Engineer: The target is the ISSpnII transposase from Streptococcus downei MFe28: MKFTQKMLSELKQAQKDSFLSRFHRRIQAVYFRAQKKTYKEIKELLDLPHDTVWRLVKMYEKEGLSALITEIEAVADALT

The starting antibody Fv is: VH: EVKLVESEGGLVQPGSSMKFSCTASGFTFSDYQMAWVRQVPGKGLEWVANINKDGDYTDYLDSLKSRFIISRDNAKNILYLQMSSLKSEDTATYYCARTSGGTTMDYWGQGTTLTVSS VL: DIVMTQSQKFMSTSVGDRVSVTCKASQNVRFLLAWYQQKPGQSPKALIYSGSNRDSGVPDRFTGSGSGTDFTLTINNVQSEDLAYFCQQYYSRRATFGGGTKLEIK

Predicted structure:
Amino acid sequence: MKFTQKMLSELKQAQKDSFLSRFHRRIQAVYFRAQKKTYKEIKELLDLPHDTVWRLVKMYEKEGLSALITEIEAVADALT
Amino acid sequence: EVKLVESEGGLVQPGSSMKFSCTASGFTFSDYQMAWVRQVPGKGLEWVANINKDGDYTDYLDSLKSRFIISRDNAKNILYLQMSSLKSEDTATYYCARTSGGTTMDYWGQGTTLTVSS
Amino acid sequence: DIVMTQSQKFMSTSVGDRVSVTCKASQNVRFLLAWYQQKPGQSPKALIYSGSNRDSGVPDRFTGSGSGTDFTLTINNVQSEDLAYFCQQYYSRRATFGGGTKLEIK
């Protein structure tokens, strides 16, 4: 997946938005991937479960930022 | 230069089917999610459907999902919209659009007009 | 669906003026709002994303502001006739657009 400057700016803005605080780890995972950190590095930095980073990147690829910030998606992550 | 060119539109009767194509150039088509957006005379813009880069995930405006099918051919750089059971309310200019970050549209085609009239 | 309302369908203005186009969302869309410009007989063109960020090549006389439910596109030094401006939310994956605001240049 290629990350445009528009996507990077949007992800960065989302990380600073206090109304999105419960999604910040999910947003950060995708942002770090956009900065070309490896999946292993991101999992260690953010203390995320198995394959979560890969799945978040796939969700973002399919539906953009809105996929990372829905309550249904957040609950699904907590249960996996 | 990013360029999106829709196929020629037309005048059809209610109940007819029609398929639009959109030929993409100036970018790597298979890297981008694509969308169709229509502009109804006097009512503005309405999102119709989108499709992810691989073509394995689609989403539609609820009222259209039983009649419209979005698809893509990444080998040919073509986006499609198959429309069936057309109604007068489907009369609009249809735009092919490239999306960024999901559902924002950073490049639009010139548009192609469908008129559904008896 | 999230309903986007642009309450002013037409606005009369003159070249050089400052105008504000408003957009109201039926629910909180955070900052996830885009603006598009459409000239007569042409397709829409991306103008603003993320509420306030200009797309590439967009002059700084266009300023997006607001968040949540109330958004404004401010246009300084109005230069073109009969342009239309549309807002779009993308907080939901099912994007919705405002009805548009058309500037009529005297």

Analyst: All structures and binding changes here are computed predictions, not measurements.

Engineer: Numbering each chain sequentially, what does heavy K53Y in CDR-H2 do?

Analyst: It ranks higher and becomes the reference. The lysine forms a salt bridge with target Glu61. Tyrosine hydrogen-bonds there instead and also reaches target Met1, so broader packing may outweigh the lost charge pair.

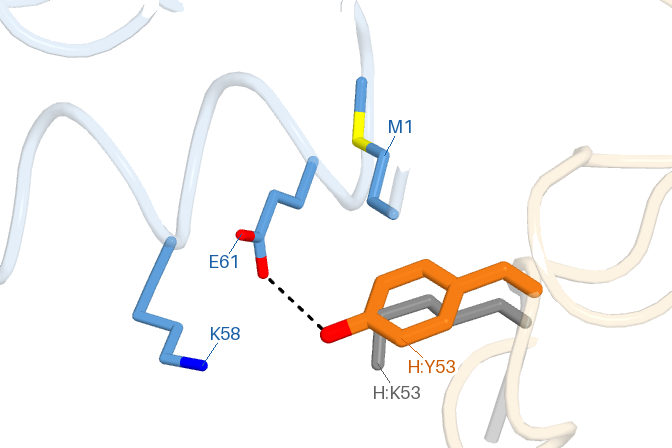
Heavy K53Y near target Met1, Lys58 and Glu61, with the old side chain gray, the new one orange and target residues blue. The close-ups each come from a single predicted structure, whose polar contacts are dashed; a bond that most other predictions lack is treated as absent in the text.

Engineer: And heavy Y32W in CDR-H1?

Analyst: It is predicted to be tolerated, without benefit, so the reference stays. The larger ring keeps target Thr4 and adds Lys2, but heavy Ser100 loses contact with target Lys6, perhaps cancelling the gain.

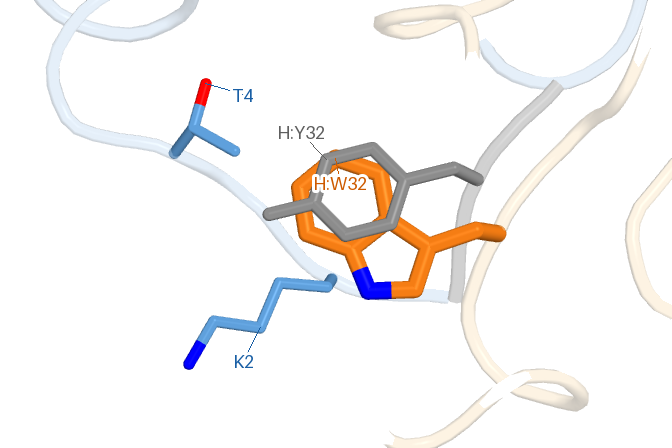
Heavy Y32W beside target Lys2 and Thr4.

Engineer: What about heavy S100N in CDR-H3?

Analyst: The modelled interface improves, and the mutation is kept. Like serine, asparagine hydrogen-bonds to target Thr4 and lies against Lys6, but its longer side chain also reaches Met7. Heavy Asp106 gains a salt bridge with target Lys6, and heavy Tyr32 bonds to target Lys2, which loses a backbone bond to heavy Asp31.

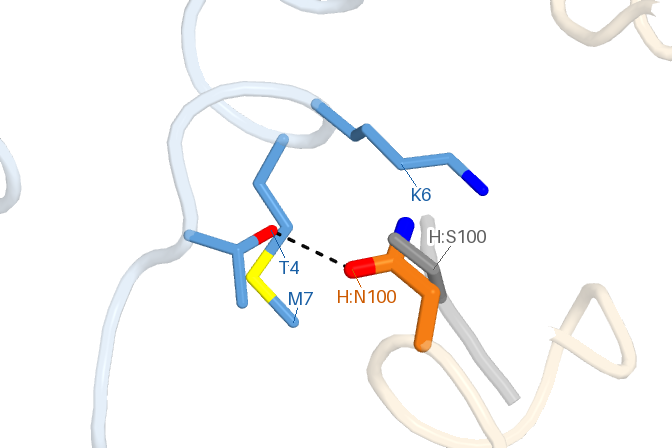
Heavy S100N with target Thr4, Lys6 and Met7.

Engineer: How does light R93K in CDR-L3 fare?

Analyst: It ranks about the same and is not kept. Lysine trades arginine's salt bridge with target Glu63 for hydrogen bonds to the target backbone at Glu61 and Lys62, apparently an even exchange.

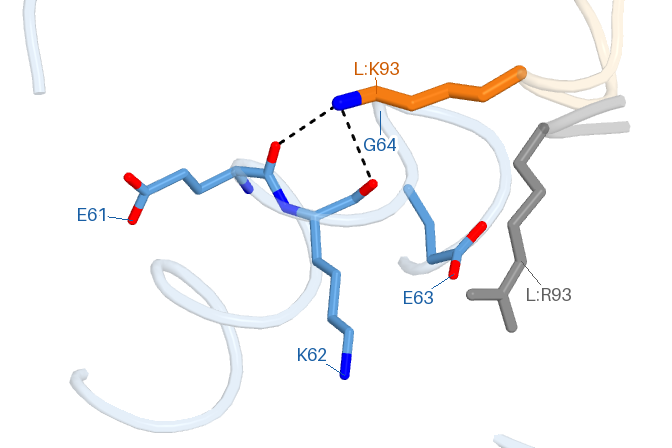
Light R93K alongside target Glu61 to Gly64.

Engineer: The next step is heavy Y57W + light Y91T + light R93Y, in CDR-H2 and CDR-L3.

Analyst: That is a far poorer predicted binder. Heavy Trp57 meets target Lys62 more fully, but the small light Thr91 gives up the ring's packing against target Ser66 and Ile69. Light Tyr93 still touches target Glu63, without a salt bridge. Either loss could contribute.

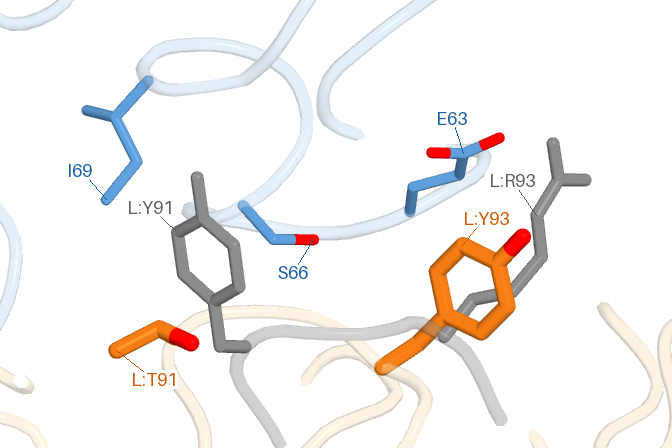
Light Y91T + light R93Y near target Glu63, Ser66 and Ile69.

Engineer: What happens with heavy Y53N + heavy N100Y + light D55Q?

Analyst: The modelled interface deteriorates sharply. Heavy Asn53 lets go of target Met1 and Glu61, while heavy Tyr100 loses target Thr4 and Met7. In CDR-L2, neutral light Gln55 offers target Lys6 a hydrogen bond in place of a salt bridge. This step cannot separate their effects.

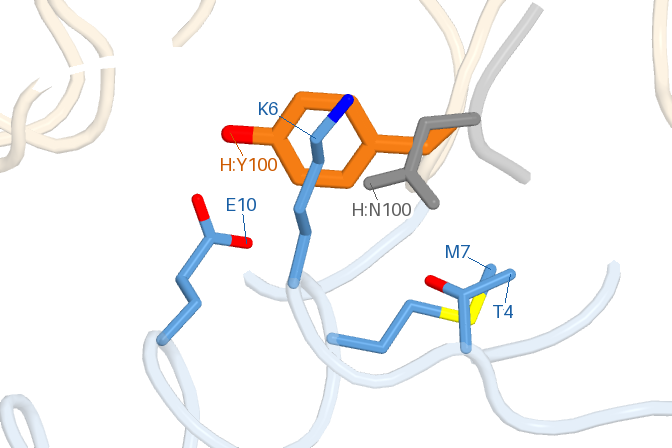
Heavy N100Y among target Thr4, Lys6, Met7 and Glu10.

Engineer: And light Y49R + light S50Y + light R93H?

Analyst: It ranks far lower, with no reliable placement on the target, so any explanation is tentative. In the reference, light Tyr49, a framework residue, rests against target Lys6, where arginine could be repelled. Light Ser50 bonds to target Glu10, where tyrosine might not fit, and histidine would probably forfeit the salt bridge to target Glu63.

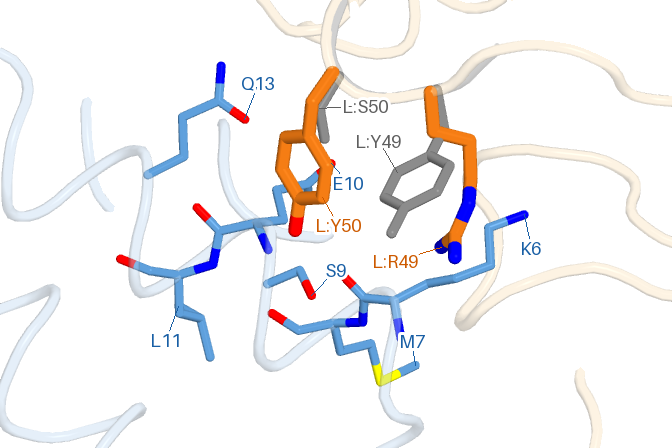
Light Y49R + light S50Y laid onto the reference pose, near target Lys6, Ser9, Glu10 and Gln13.

Engineer: What of heavy Y53P + light R30I + light L32Y?

Analyst: It is predicted to bind much more weakly. Proline loses target Met1 and only grazes Glu61. In CDR-L1, light Ile30 meets target Phe19 instead of Leu20, and light Tyr32 keeps target Leu65 but exchanges Glu10 and Ser66 for Ile69. The binder shifts, possibly to accommodate that bulkier ring.

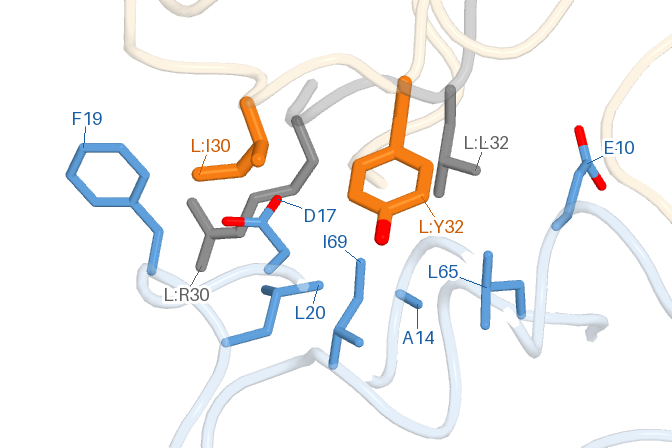
Light R30I + light L32Y with target Glu10, Phe19, Leu20, Leu65 and Ile69.

Engineer: How about heavy Y57L + light R30H + light Y90F?

Analyst: The combination is predicted to be damaging. Heavy Leu57 lies against target Lys62, and light His30 retains target Leu20. In CDR-L3, light Phe90 lacks the hydroxyl that bonds to target Glu10, and elsewhere the heavy Asp106 salt bridge disappears. Those polar losses are plausible causes.

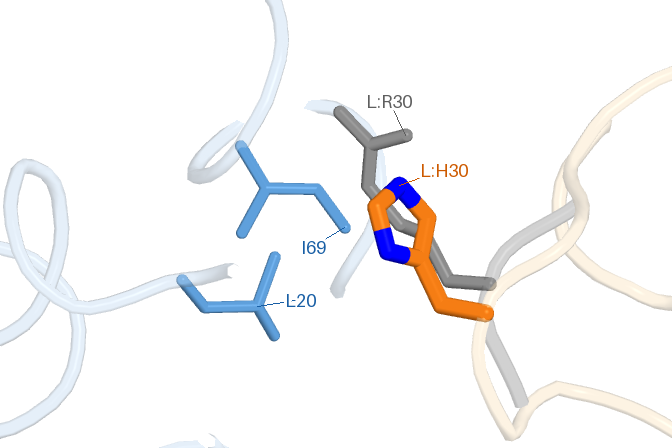
Light R30H beside target Leu20 and Ile69.

Engineer: What does heavy N100Y do alone?

Analyst: It ranks lower, so asparagine stays. Tyrosine still touches target Lys6 but loses the Thr4 hydrogen bond and the Met7 contact. This site seems to suit a compact polar group more than a large ring.

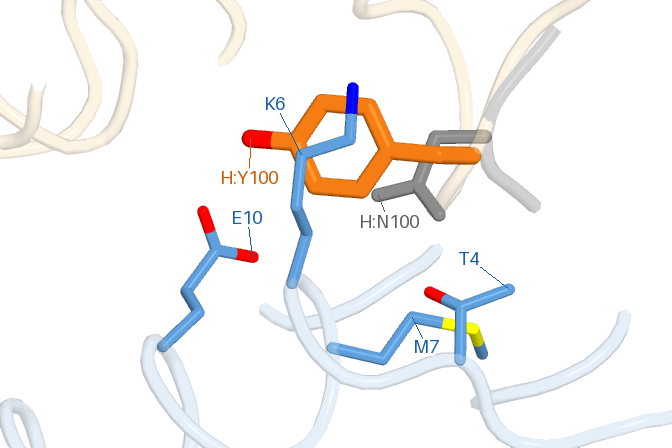
Heavy N100Y facing target Thr4, Lys6, Met7 and Glu10.

Engineer: And light Y91F?

Analyst: Predicted binding is essentially unchanged, and the reference stands. Phenylalanine preserves the packing against target Ser66 and Ile69 and the backbone hydrogen bond to Ser66, suggesting that the hydroxyl is dispensable.

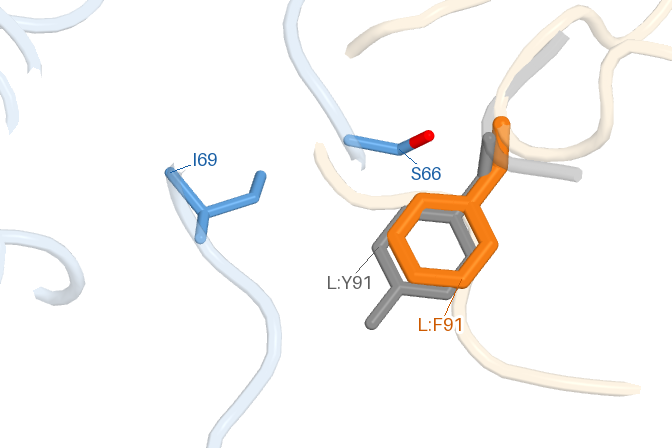
Light Y91F against target Ser66 and Ile69.

Engineer: What about heavy Q33W + light S50A + light Y91F?

Analyst: Together they are predicted to be advantageous, and all three enter the reference. In CDR-H1, heavy Trp33 loses glutamine's bond to the backbone of target Glu61 and only brushes that region. Light Ala50 drops serine's bond to target Glu10, while light Phe91 keeps its contacts. Elsewhere, light Tyr49 gains a hydrogen bond to target Ser9, and light Arg93 gains one to the target Glu61 backbone. These exchanges do not clearly explain the gain, and no single mutation can be credited.

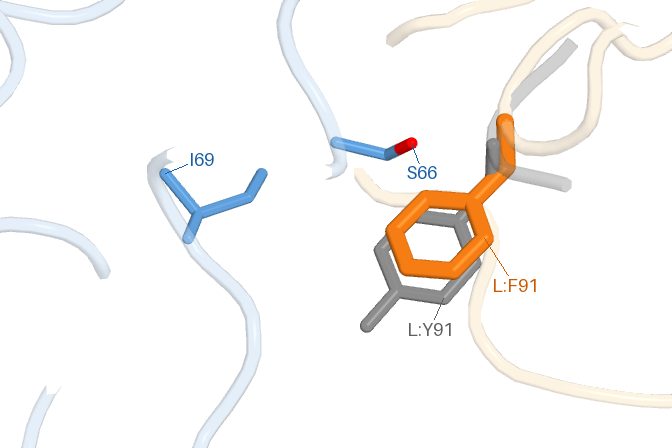
Light Y91F, one of this step's mutations, with target Ser66 and Ile69.

Engineer: How does light R30W + light F31H + light R93Q compare?

Analyst: It is a much poorer predicted binder. Light Trp30 removes a positive charge near target Arg22 and spreads over target Phe19, Leu20 and Ile69. However, the more polar light His31 loses target Leu65, and light Gln93 keeps only Lys62 among arginine's target backbone partners. The added packing apparently cannot compensate.

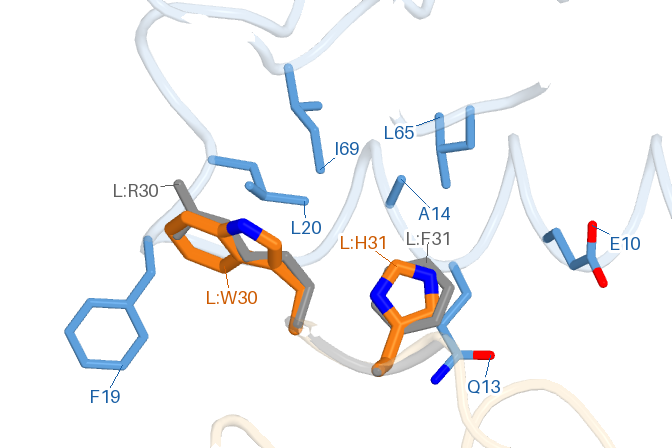
Light R30W + light F31H near target Gln13, Ala14, Phe19, Leu20, Leu65 and Ile69.

Engineer: And heavy D56S + heavy N100D + light A50S?

Analyst: This variant is predicted to bind more weakly. Heavy position 56 has no stable target contact either way, and light Ser50 regains its bond to target Glu10. Heavy Asp100 holds target Thr4 but loses Met7, while heavy Asp106 parts from target Lys6. The added negative charge may disturb that pairing, though it is not tested alone.

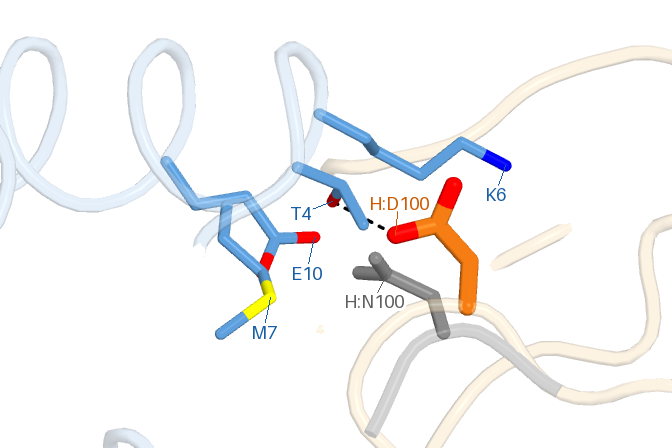
Heavy N100D amid target Thr4, Lys6, Met7 and Glu10.

Engineer: What comes of heavy T104S + heavy D106P + light D55L?

Analyst: It ranks far lower, and no dependable bound structure emerges. In the reference, heavy Thr104 only skims target Lys6, whereas both aspartates form salt bridges with it. Removing them probably leaves that lysine without a countercharge, and proline may also distort CDR-H3.

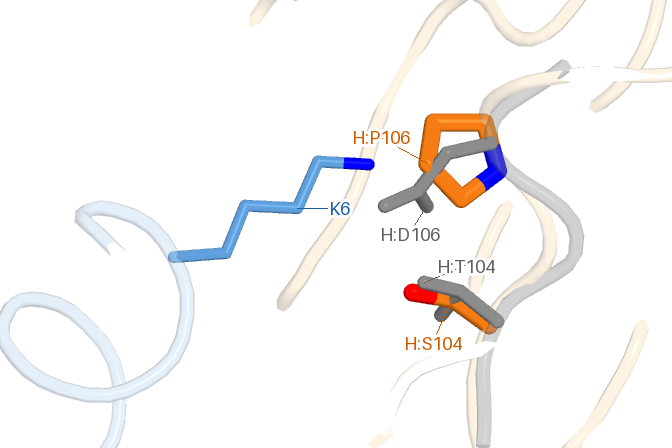
Heavy T104S + heavy D106P laid onto the reference pose, beside target Lys6.

Engineer: Which design is best overall?

Analyst: The one carrying heavy Q33W + heavy K53Y + heavy S100N + light S50A + light Y91F, which is predicted to bind far more tightly than the start: VH: EVKLVESEGGLVQPGSSMKFSCTASGFTFSDYWMAWVRQVPGKGLEWVANINYDGDYTDYLDSLKSRFIISRDNAKNILYLQMSSLKSEDTATYYCARTNGGTTMDYWGQGTTLTVSS VL: DIVMTQSQKFMSTSVGDRVSVTCKASQNVRFLLAWYQQKPGQSPKALIYAGSNRDSGVPDRFTGSGSGTDFTLTINNVQSEDLAYFCQQYFSRRATFGGGTKLEIK

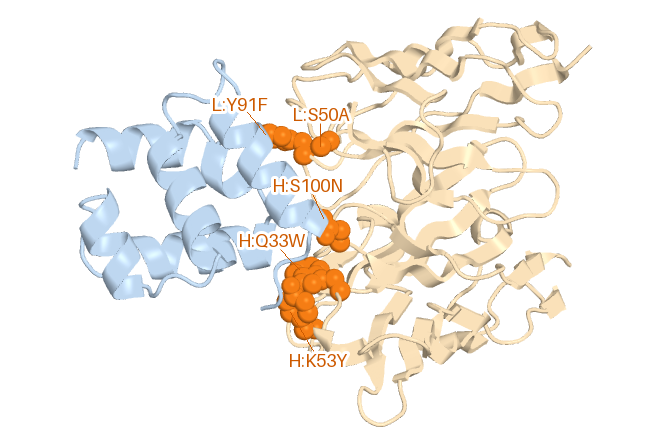
The whole final complex, with the target pale blue, the binder pale orange and side chains that differ from the start as orange spheres.

Engineer: So what does this target want from a binder?

Analyst: The predictions favor acidic side chains at heavy 106 and light 55 around target Lys6, with a compact, neutral amide at heavy 100 reaching target Thr4 and Met7. They favor aromatic rings at heavy 53 against target Met1, at light 31 against target Ala14 and Leu65, and at light 91 against target Ser66 and Ile69. Light Tyr90 supplies a hydroxyl for target Glu10, light 93 accepts arginine or lysine near target Glu63, and light 50 appears best kept small.

They argue against tyrosine at heavy 100. Less certainly, because those mutations come in groups, they also disfavor an acid there, stripping the charges around target Lys6, shrinking the interface rings, and adding bulk at light 32 or 50.